Researcher: The target is uL24, a protein of the large ribosomal subunit, from a bacterium of the PVC group.

Its sequence: MGKKRHFKKGDTVYILSGEDRGASGKVIDVLTSSERVVVEGLNMVKKHIRKNQDQPQGEIAEREGTIHWSNVMREDRYFSKKRKPKDAVATEVAEGKSETEE

The starting nanobody: QVQLQESGGGLVQAGGSLRLSCAGSGRTSSINGMAWFRQAPGKEREFVSSIRWSDDATVYRDSVKGRFTIARDNAANAVYLQMNSLKPEDTAVYYCAAALLKELDPYWGQGTQVTVSS

This is the structural model for those sequences.
Amino acid sequence: MGKKRHFKKGDTVYILSGEDRGASGKVIDVLTSSERVVVEGLNMVKKHIRKNQDQPQGEIAEREGTIHWSNVMREDRYFSKKRKPKDAVATEVAEGKSETEE
Amino acid sequence: QVQLQESGGGLVQAGGSLRLSCAGSGRTSSINGMAWFRQAPGKEREFVSSIRWSDDATVYRDSVKGRFTIARDNAANAVYLQMNSLKPEDTAVYYCAAALLKELDPYWGQGTQVTVSS
Repeated sequence: MGKKRHFKKGDTVYILSGEDRGASGKVIDVLTSSERVVVEGLNMVKKHIRKNQDQPQGEIAEREGTIHWSNVMREDRYFSKKRKPKDAVATEVAEGKSETEE
Repeated sequence: QVQLQESGGGLVQAGGSLRLSCAGSGRTSSINGMAWFRQAPGKEREFVSSIRWSDDATVYRDSVKGRFTIARDNAANAVYLQMNSLKPEDTAVYYCAAALLKELDPYWGQGTQVTVSS
């Protein structure tokens, strides 16, 4: 099988993309075979719960969806060195009035 | 723009205590959490502790659990790191960092020196 990612239940992680970028939460499940994680309180999706004995008419519930772990980063790494600003800085400089303020 | 300013560093004997503070100013309403890191000479910067704004959840590096306590001041955009039972290996520059919602890059303070002599 592939190498384990450095995610475990209970780790605090940050979201790197999309609507939840910059948000954080605790890992509550790691789906190693699909390379996804479930993060408490993030990526909430609605699910239609099938009819059962306790809910004969079914129900819609909100639950955490899965997030591919390429879009998630452990907290310690998230705060570590800036590796990405190279492209963003170059773009800003190319347009940049603001380089004198930095 | 968010500015972070650490304070509270200094020289202390092993077994002693220090309390670090990190105060945020500027556009602080999107702050989602704050963390403490430290860097000793010749070593990589390492995570120490964090606190999340949404639920006040705290995380600690294993080597400081039970000795360090992170807390936030609800009346200010500030966090504190109470450091007890200090050891020479805790000697480092301590940095405060803030993560913001909708932003990819965290903001960093300038650091405060903590020196623990034996």

Where do they meet?

Modeller: All structures and binding outcomes here are computed, not measured. The site takes in the target's strand residues Y14 and G22 to G25, a loop carrying E19 and R21, and a helix bearing E75, Y78 and F79. The binder surrounds target F79 with A35, F37, A97, A99, P106 and W108. Numbering is sequential along each chain, with no antibody scheme.

Researcher: The first round swaps L104G in the binder's CDR3. What happens?

Modeller: Predicted affinity falls. The leucine rested against target L16 and R21, with its backbone hydrogen-bonded to Y78. Glycine loses that packing and bonds to target K81 instead, while binder E103 also lets go of Y78. The side chain probably helped seat the loop, and the starting design remains the current lead.

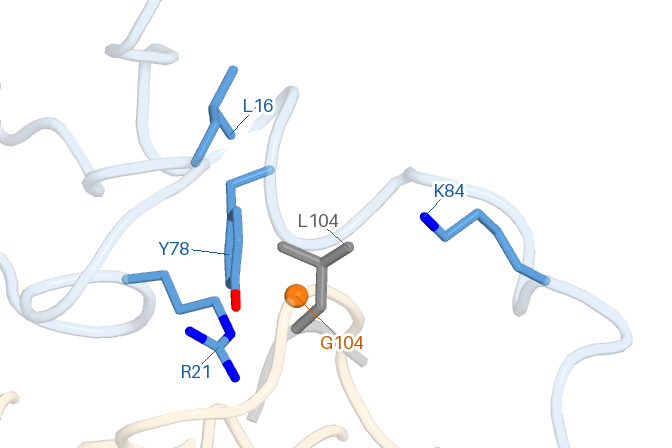
L104G, with the old side chain gray, the new residue orange, and target L16, R21, Y78 and K84 blue. Only one of the repeated predictions is pictured each time, with dashes for its possible hydrogen bonds; the discussion ignores those that don't recur across predictions.

Researcher: And P106L, further along CDR3?

Modeller: Predicted affinity falls sharply. Proline lay against target F79, and with leucine the binder cannot be placed reliably. Both are nonpolar, so proline's compact shape or its restraint on the backbone may be what matters.

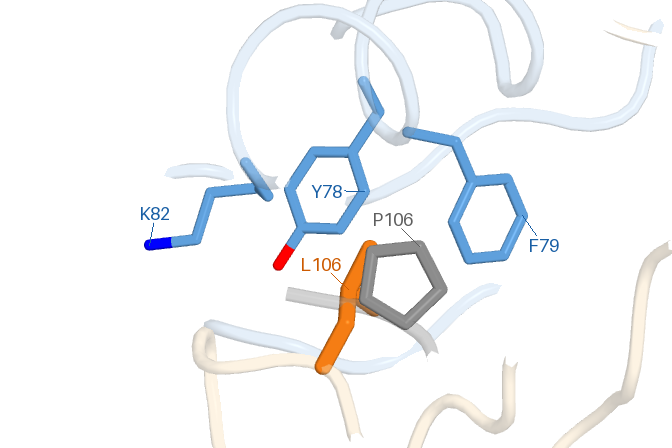
P106L beside target Y78, F79 and K82.

Researcher: What about A99F in the same loop?

Modeller: It brings a large fall in predicted affinity. Alanine touched target Y14 and F79, and the variant has no dependable binding pose. An aromatic ring might seem a good partner for those two, but there is probably room for little more than a methyl group.

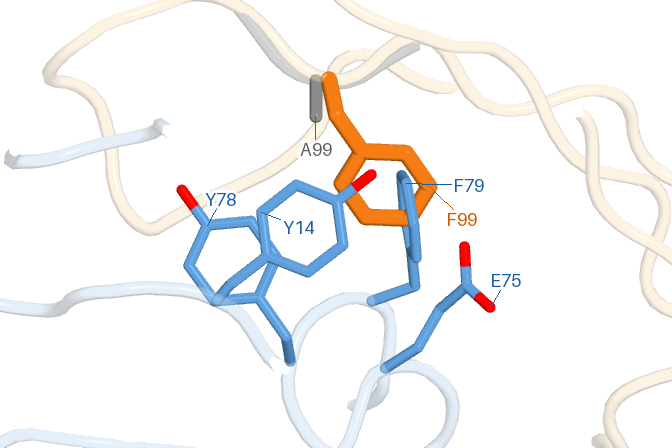
A99F overlaid on the earlier pose, with target Y14, E75, Y78 and F79.

Researcher: How does R52K in CDR2 fare with L100A in CDR3?

Modeller: Predicted affinity falls steeply. R52 lay along target S24 and G25, while L100 only grazed G22. Lysine keeps the charge but lacks arginine's flat guanidinium group, which may suit that strand. With two swaps and an uncertain pose, neither can be singled out.

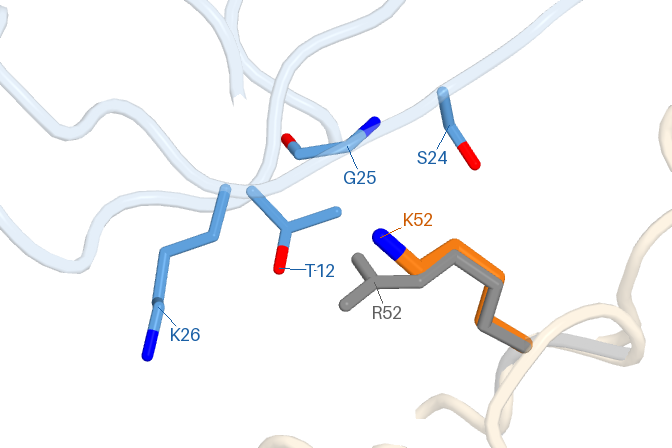
R52K overlaid on the earlier pose, near target T12, S24, G25 and K26.

Researcher: Suppose D56G in CDR2 goes with K102G in CDR3.

Modeller: Predicted affinity falls a long way, and no clear pose emerges. D56 had no consistent contact, whereas K102 hydrogen-bonded to the backbone of target E19 and, through its own backbone, to R21. Glycine can still make backbone bonds, so added flexibility in either loop is a possible cause.

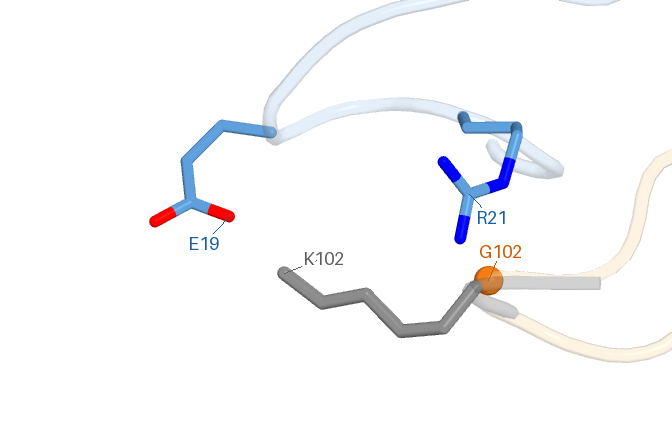
K102G overlaid on the earlier pose, with target E19 and R21.

Researcher: What does P106F do in CDR3?

Modeller: Predicted affinity falls heavily. The proline's contact with target F79 gives way to a complex too uncertain to interpret. As with leucine, a larger hydrophobic side chain seems no substitute for the small, rigid ring.

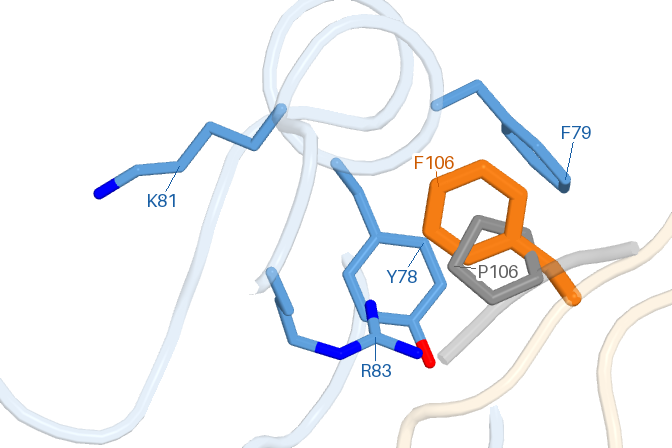
P106F among target Y78, F79, K81 and R83.

Researcher: And R52Y alone, in CDR2?

Modeller: The fall in predicted affinity is large. Arginine's packing against target S24 and G25 has no trustworthy counterpart in the variant. This round isolates the position, and suggests that arginine's reach or charge offers something a tyrosine ring does not.

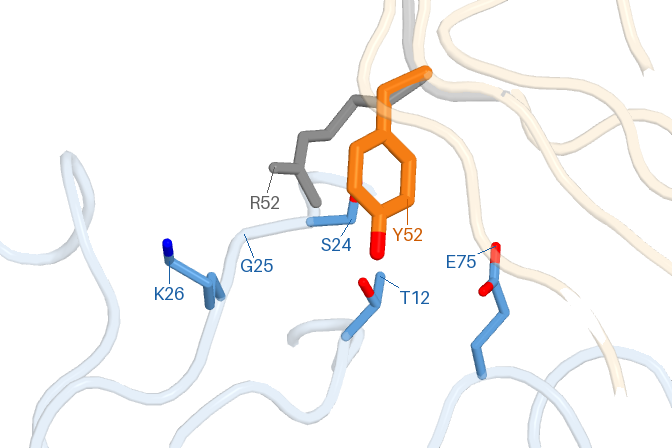
R52Y overlaid on the earlier pose, with target T12, S24, G25, K26 and E75.

Researcher: This round pairs N32W in CDR1 with D105W in CDR3. What is the result?

Modeller: Predicted affinity falls sharply, leaving the pose unresolved. N32 hydrogen-bonded to the backbone of target G22, and D105 just brushed K82. Either tryptophan could be too bulky for a place held by a small polar residue.

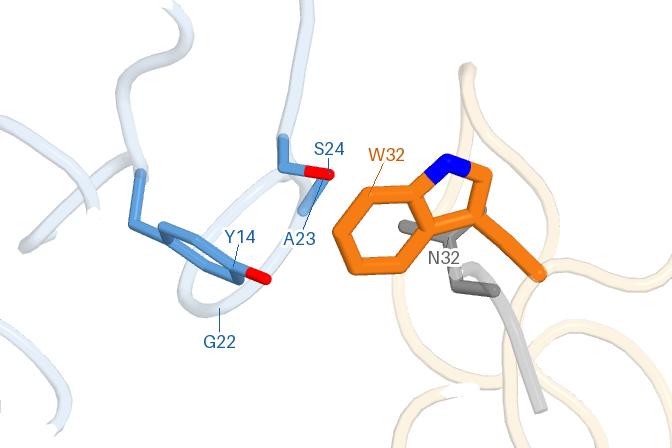
N32W next to target Y14, G22, A23 and S24.

Researcher: What about S50N in CDR2 with A97V in CDR3?

Modeller: Together they make predicted affinity fall steeply. S50 hydrogen-bonded to target E75, and A97 sat against F79. Both swaps add bulk, so crowding is plausible, but there is no reliable pose to show where.

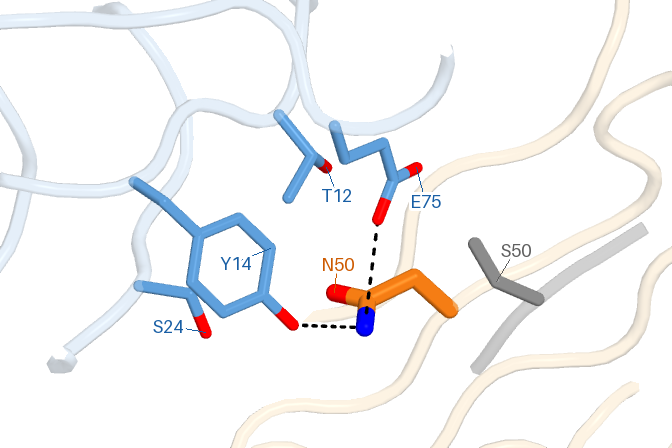
S50N with target T12, Y14, S24 and E75.

Researcher: And D105N in CDR3?

Modeller: Predicted affinity rises, and this becomes the current lead. Aspartate skimmed target K82, and asparagine makes similarly faint contact with K84, K86 and D87. Binder L104 loses its backbone bond to target Y78. These contacts do not explain the gain, and removing a negative charge beside so many lysines is not an obvious benefit.

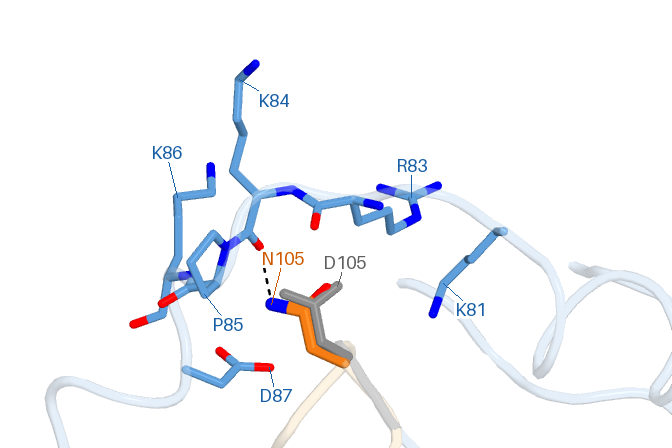
D105N with the two designs superimposed, near target K81 and R83 to D87.

Researcher: With N105 in place, what do L101I and L104Q do in CDR3?

Modeller: Predicted affinity falls far below the current lead's. L101 rested on target A23, and L104 on L16 and R21, with a backbone bond to K81. The variant finds no convincing pose. Isoleucine branches closer to the backbone and glutamine is polar, so either could spoil the packing.

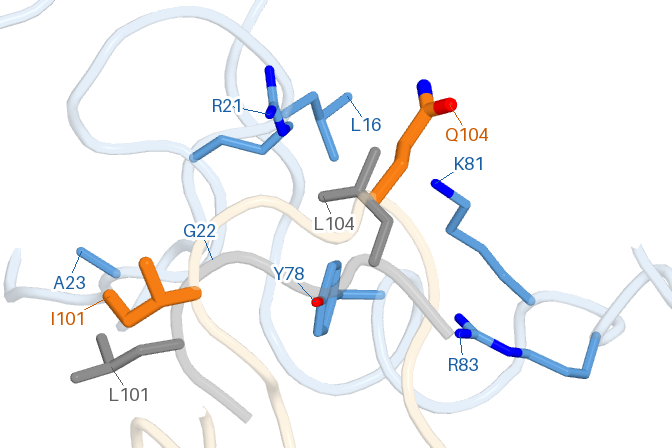
L104Q and L101I with target L16, R21, A23, Y78 and K81.

Researcher: How about G33S in CDR1 with K102W in CDR3?

Modeller: The pair gives a rise in predicted affinity and joins D105N in the current lead. Glycine had no regular partner, but S33 hydrogen-bonds to target Y14. W102 gives up the salt bridge that lysine made to target E19 in the previous lead, yet keeps the hydrogen bonds to E19's backbone and to R21.

The pose also shifts. Binder N32 gains packing on target G22 and a hydrogen bond to S24, and binder R52 trades packing on S24 for a bond to its backbone. Binder E103 and L104 lose contacts with target Y78 and L16, respectively. The new serine bond may help, but the credit cannot be divided between the swaps.

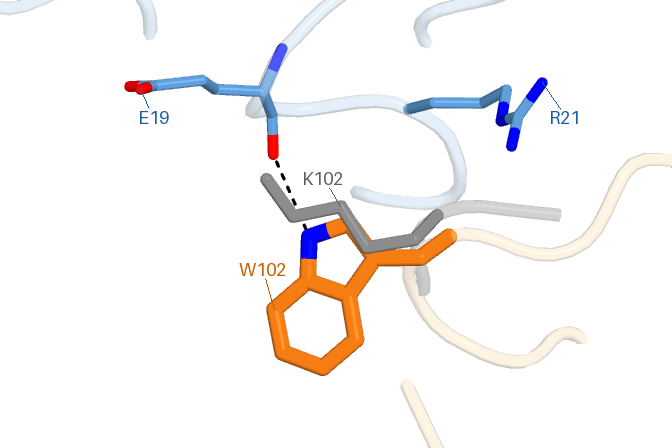
K102W beside target E19 and R21.

Researcher: From there, what follows from L100A with P106W, both in CDR3?

Modeller: Predicted affinity falls greatly, and the binder's placement becomes uncertain. L100 hardly reached target G22, while P106 now lay against both Y78 and F79. Losing proline is the natural suspect, given the single swaps there, though L100A may contribute.

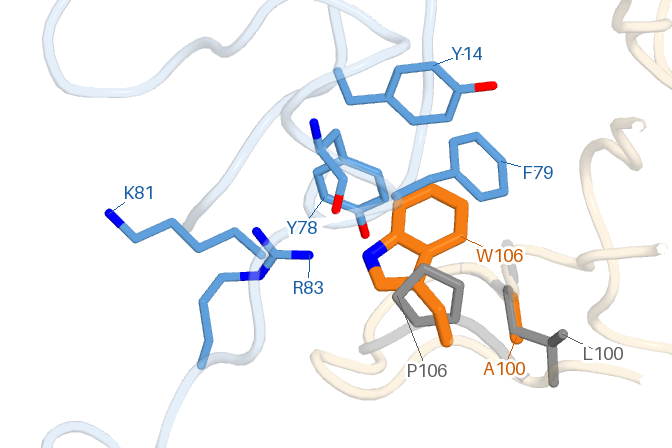
P106W and L100A overlaid on the earlier pose, with target Y14, Y78, F79, K81 and R83.

Researcher: And V59I in CDR2 with L104I in CDR3?

Modeller: There is a steep fall in predicted affinity. V59 made only glancing contact with target T12 and E75. L104 nestled against target R21 and P85, its backbone bonded to R83. Both swaps preserve hydrophobicity, which points to shape, but no credible pose shows which one matters.

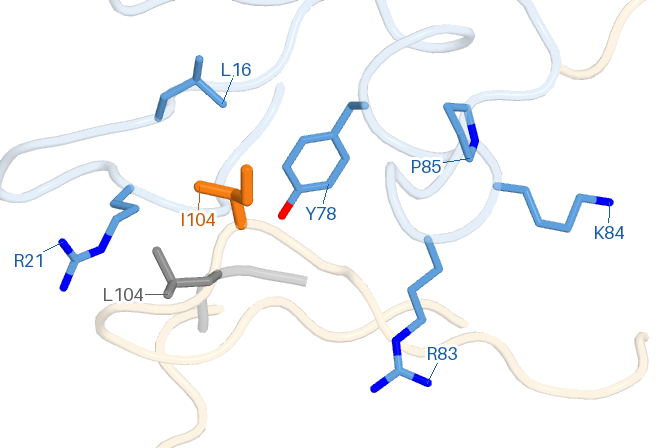
L104I among target L16, R21, Y78, R83, K84 and P85.

Researcher: What happens with N32Y in CDR1 and L101T in CDR3?

Modeller: Predicted affinity falls sharply, with no well-defined complex. N32 fitted against target G22 and A23 and hydrogen-bonded to S24, while L101 also touched A23. Tyrosine may crowd that strand, or threonine may offer it too little nonpolar surface.

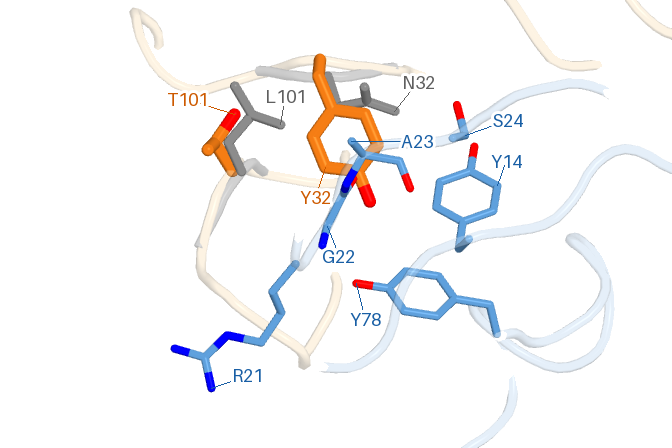
N32Y and L101T overlaid on the earlier pose, with target Y14, R21 to S24 and Y78.

Researcher: And N32S in CDR1 with V59Q in CDR2?

Modeller: Predicted affinity holds about level, so the current lead stays. S32 bonds to the backbone of target G22 in place of asparagine's broader contacts, and Q59 now touches and hydrogen-bonds to target T12. Binder R52 gains contacts with target S24 and G25, while binder P106 loses Y78. The gains and losses may cancel.

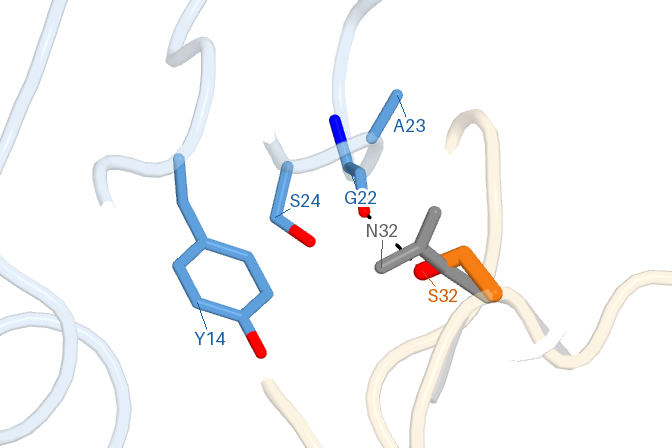
N32S next to target Y14, G22, A23 and S24.

Researcher: Which design comes out best overall?

Modeller: The one carrying G33S, K102W and D105N. Its predicted affinity is far above the starting design's, and its interface is modelled with moderate confidence.

Its sequence: QVQLQESGGGLVQAGGSLRLSCAGSGRTSSINSMAWFRQAPGKEREFVSSIRWSDDATVYRDSVKGRFTIARDNAANAVYLQMNSLKPEDTAVYYCAAALLWELNPYWGQGTQVTVSS

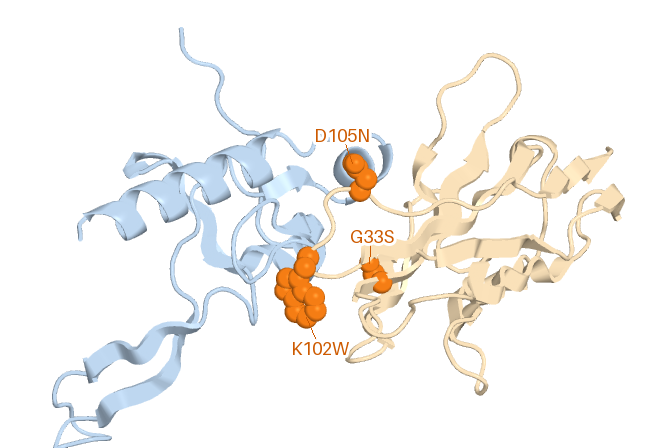
The whole complex, with the target pale blue, the binder pale orange, and the side chains from G33S, K102W and D105N as orange spheres.

Researcher: What does this target want from a binder?

Modeller: The predictions favor a close-fitting nonpolar pocket around target F79, built from the binder's small A35, A97 and A99, aromatic F37 and W108, and P106. On the same target helix, binder F47 covers E75 and D76, and binder S50 offers E75 a hydroxyl.

Along the target's strands, they favor small polar side chains at binder positions 32 and 33, with arginine at 52. In CDR3 they favor leucines at 101 and 104, against target A23 and R21, and neutral asparagine at 105, which ends up bonded to the backbone of target R83. Position 102 holds the target's E19 and R21 largely through backbone bonds and accepts tryptophan, at least alongside S33.

The clearest things to avoid are bulky replacements for P106, phenylalanine at 99, tyrosine at 52 and glycine at 104. Aromatics at 32 and other changes to the CDR3 leucines are also disfavored, though that evidence comes only from paired swaps.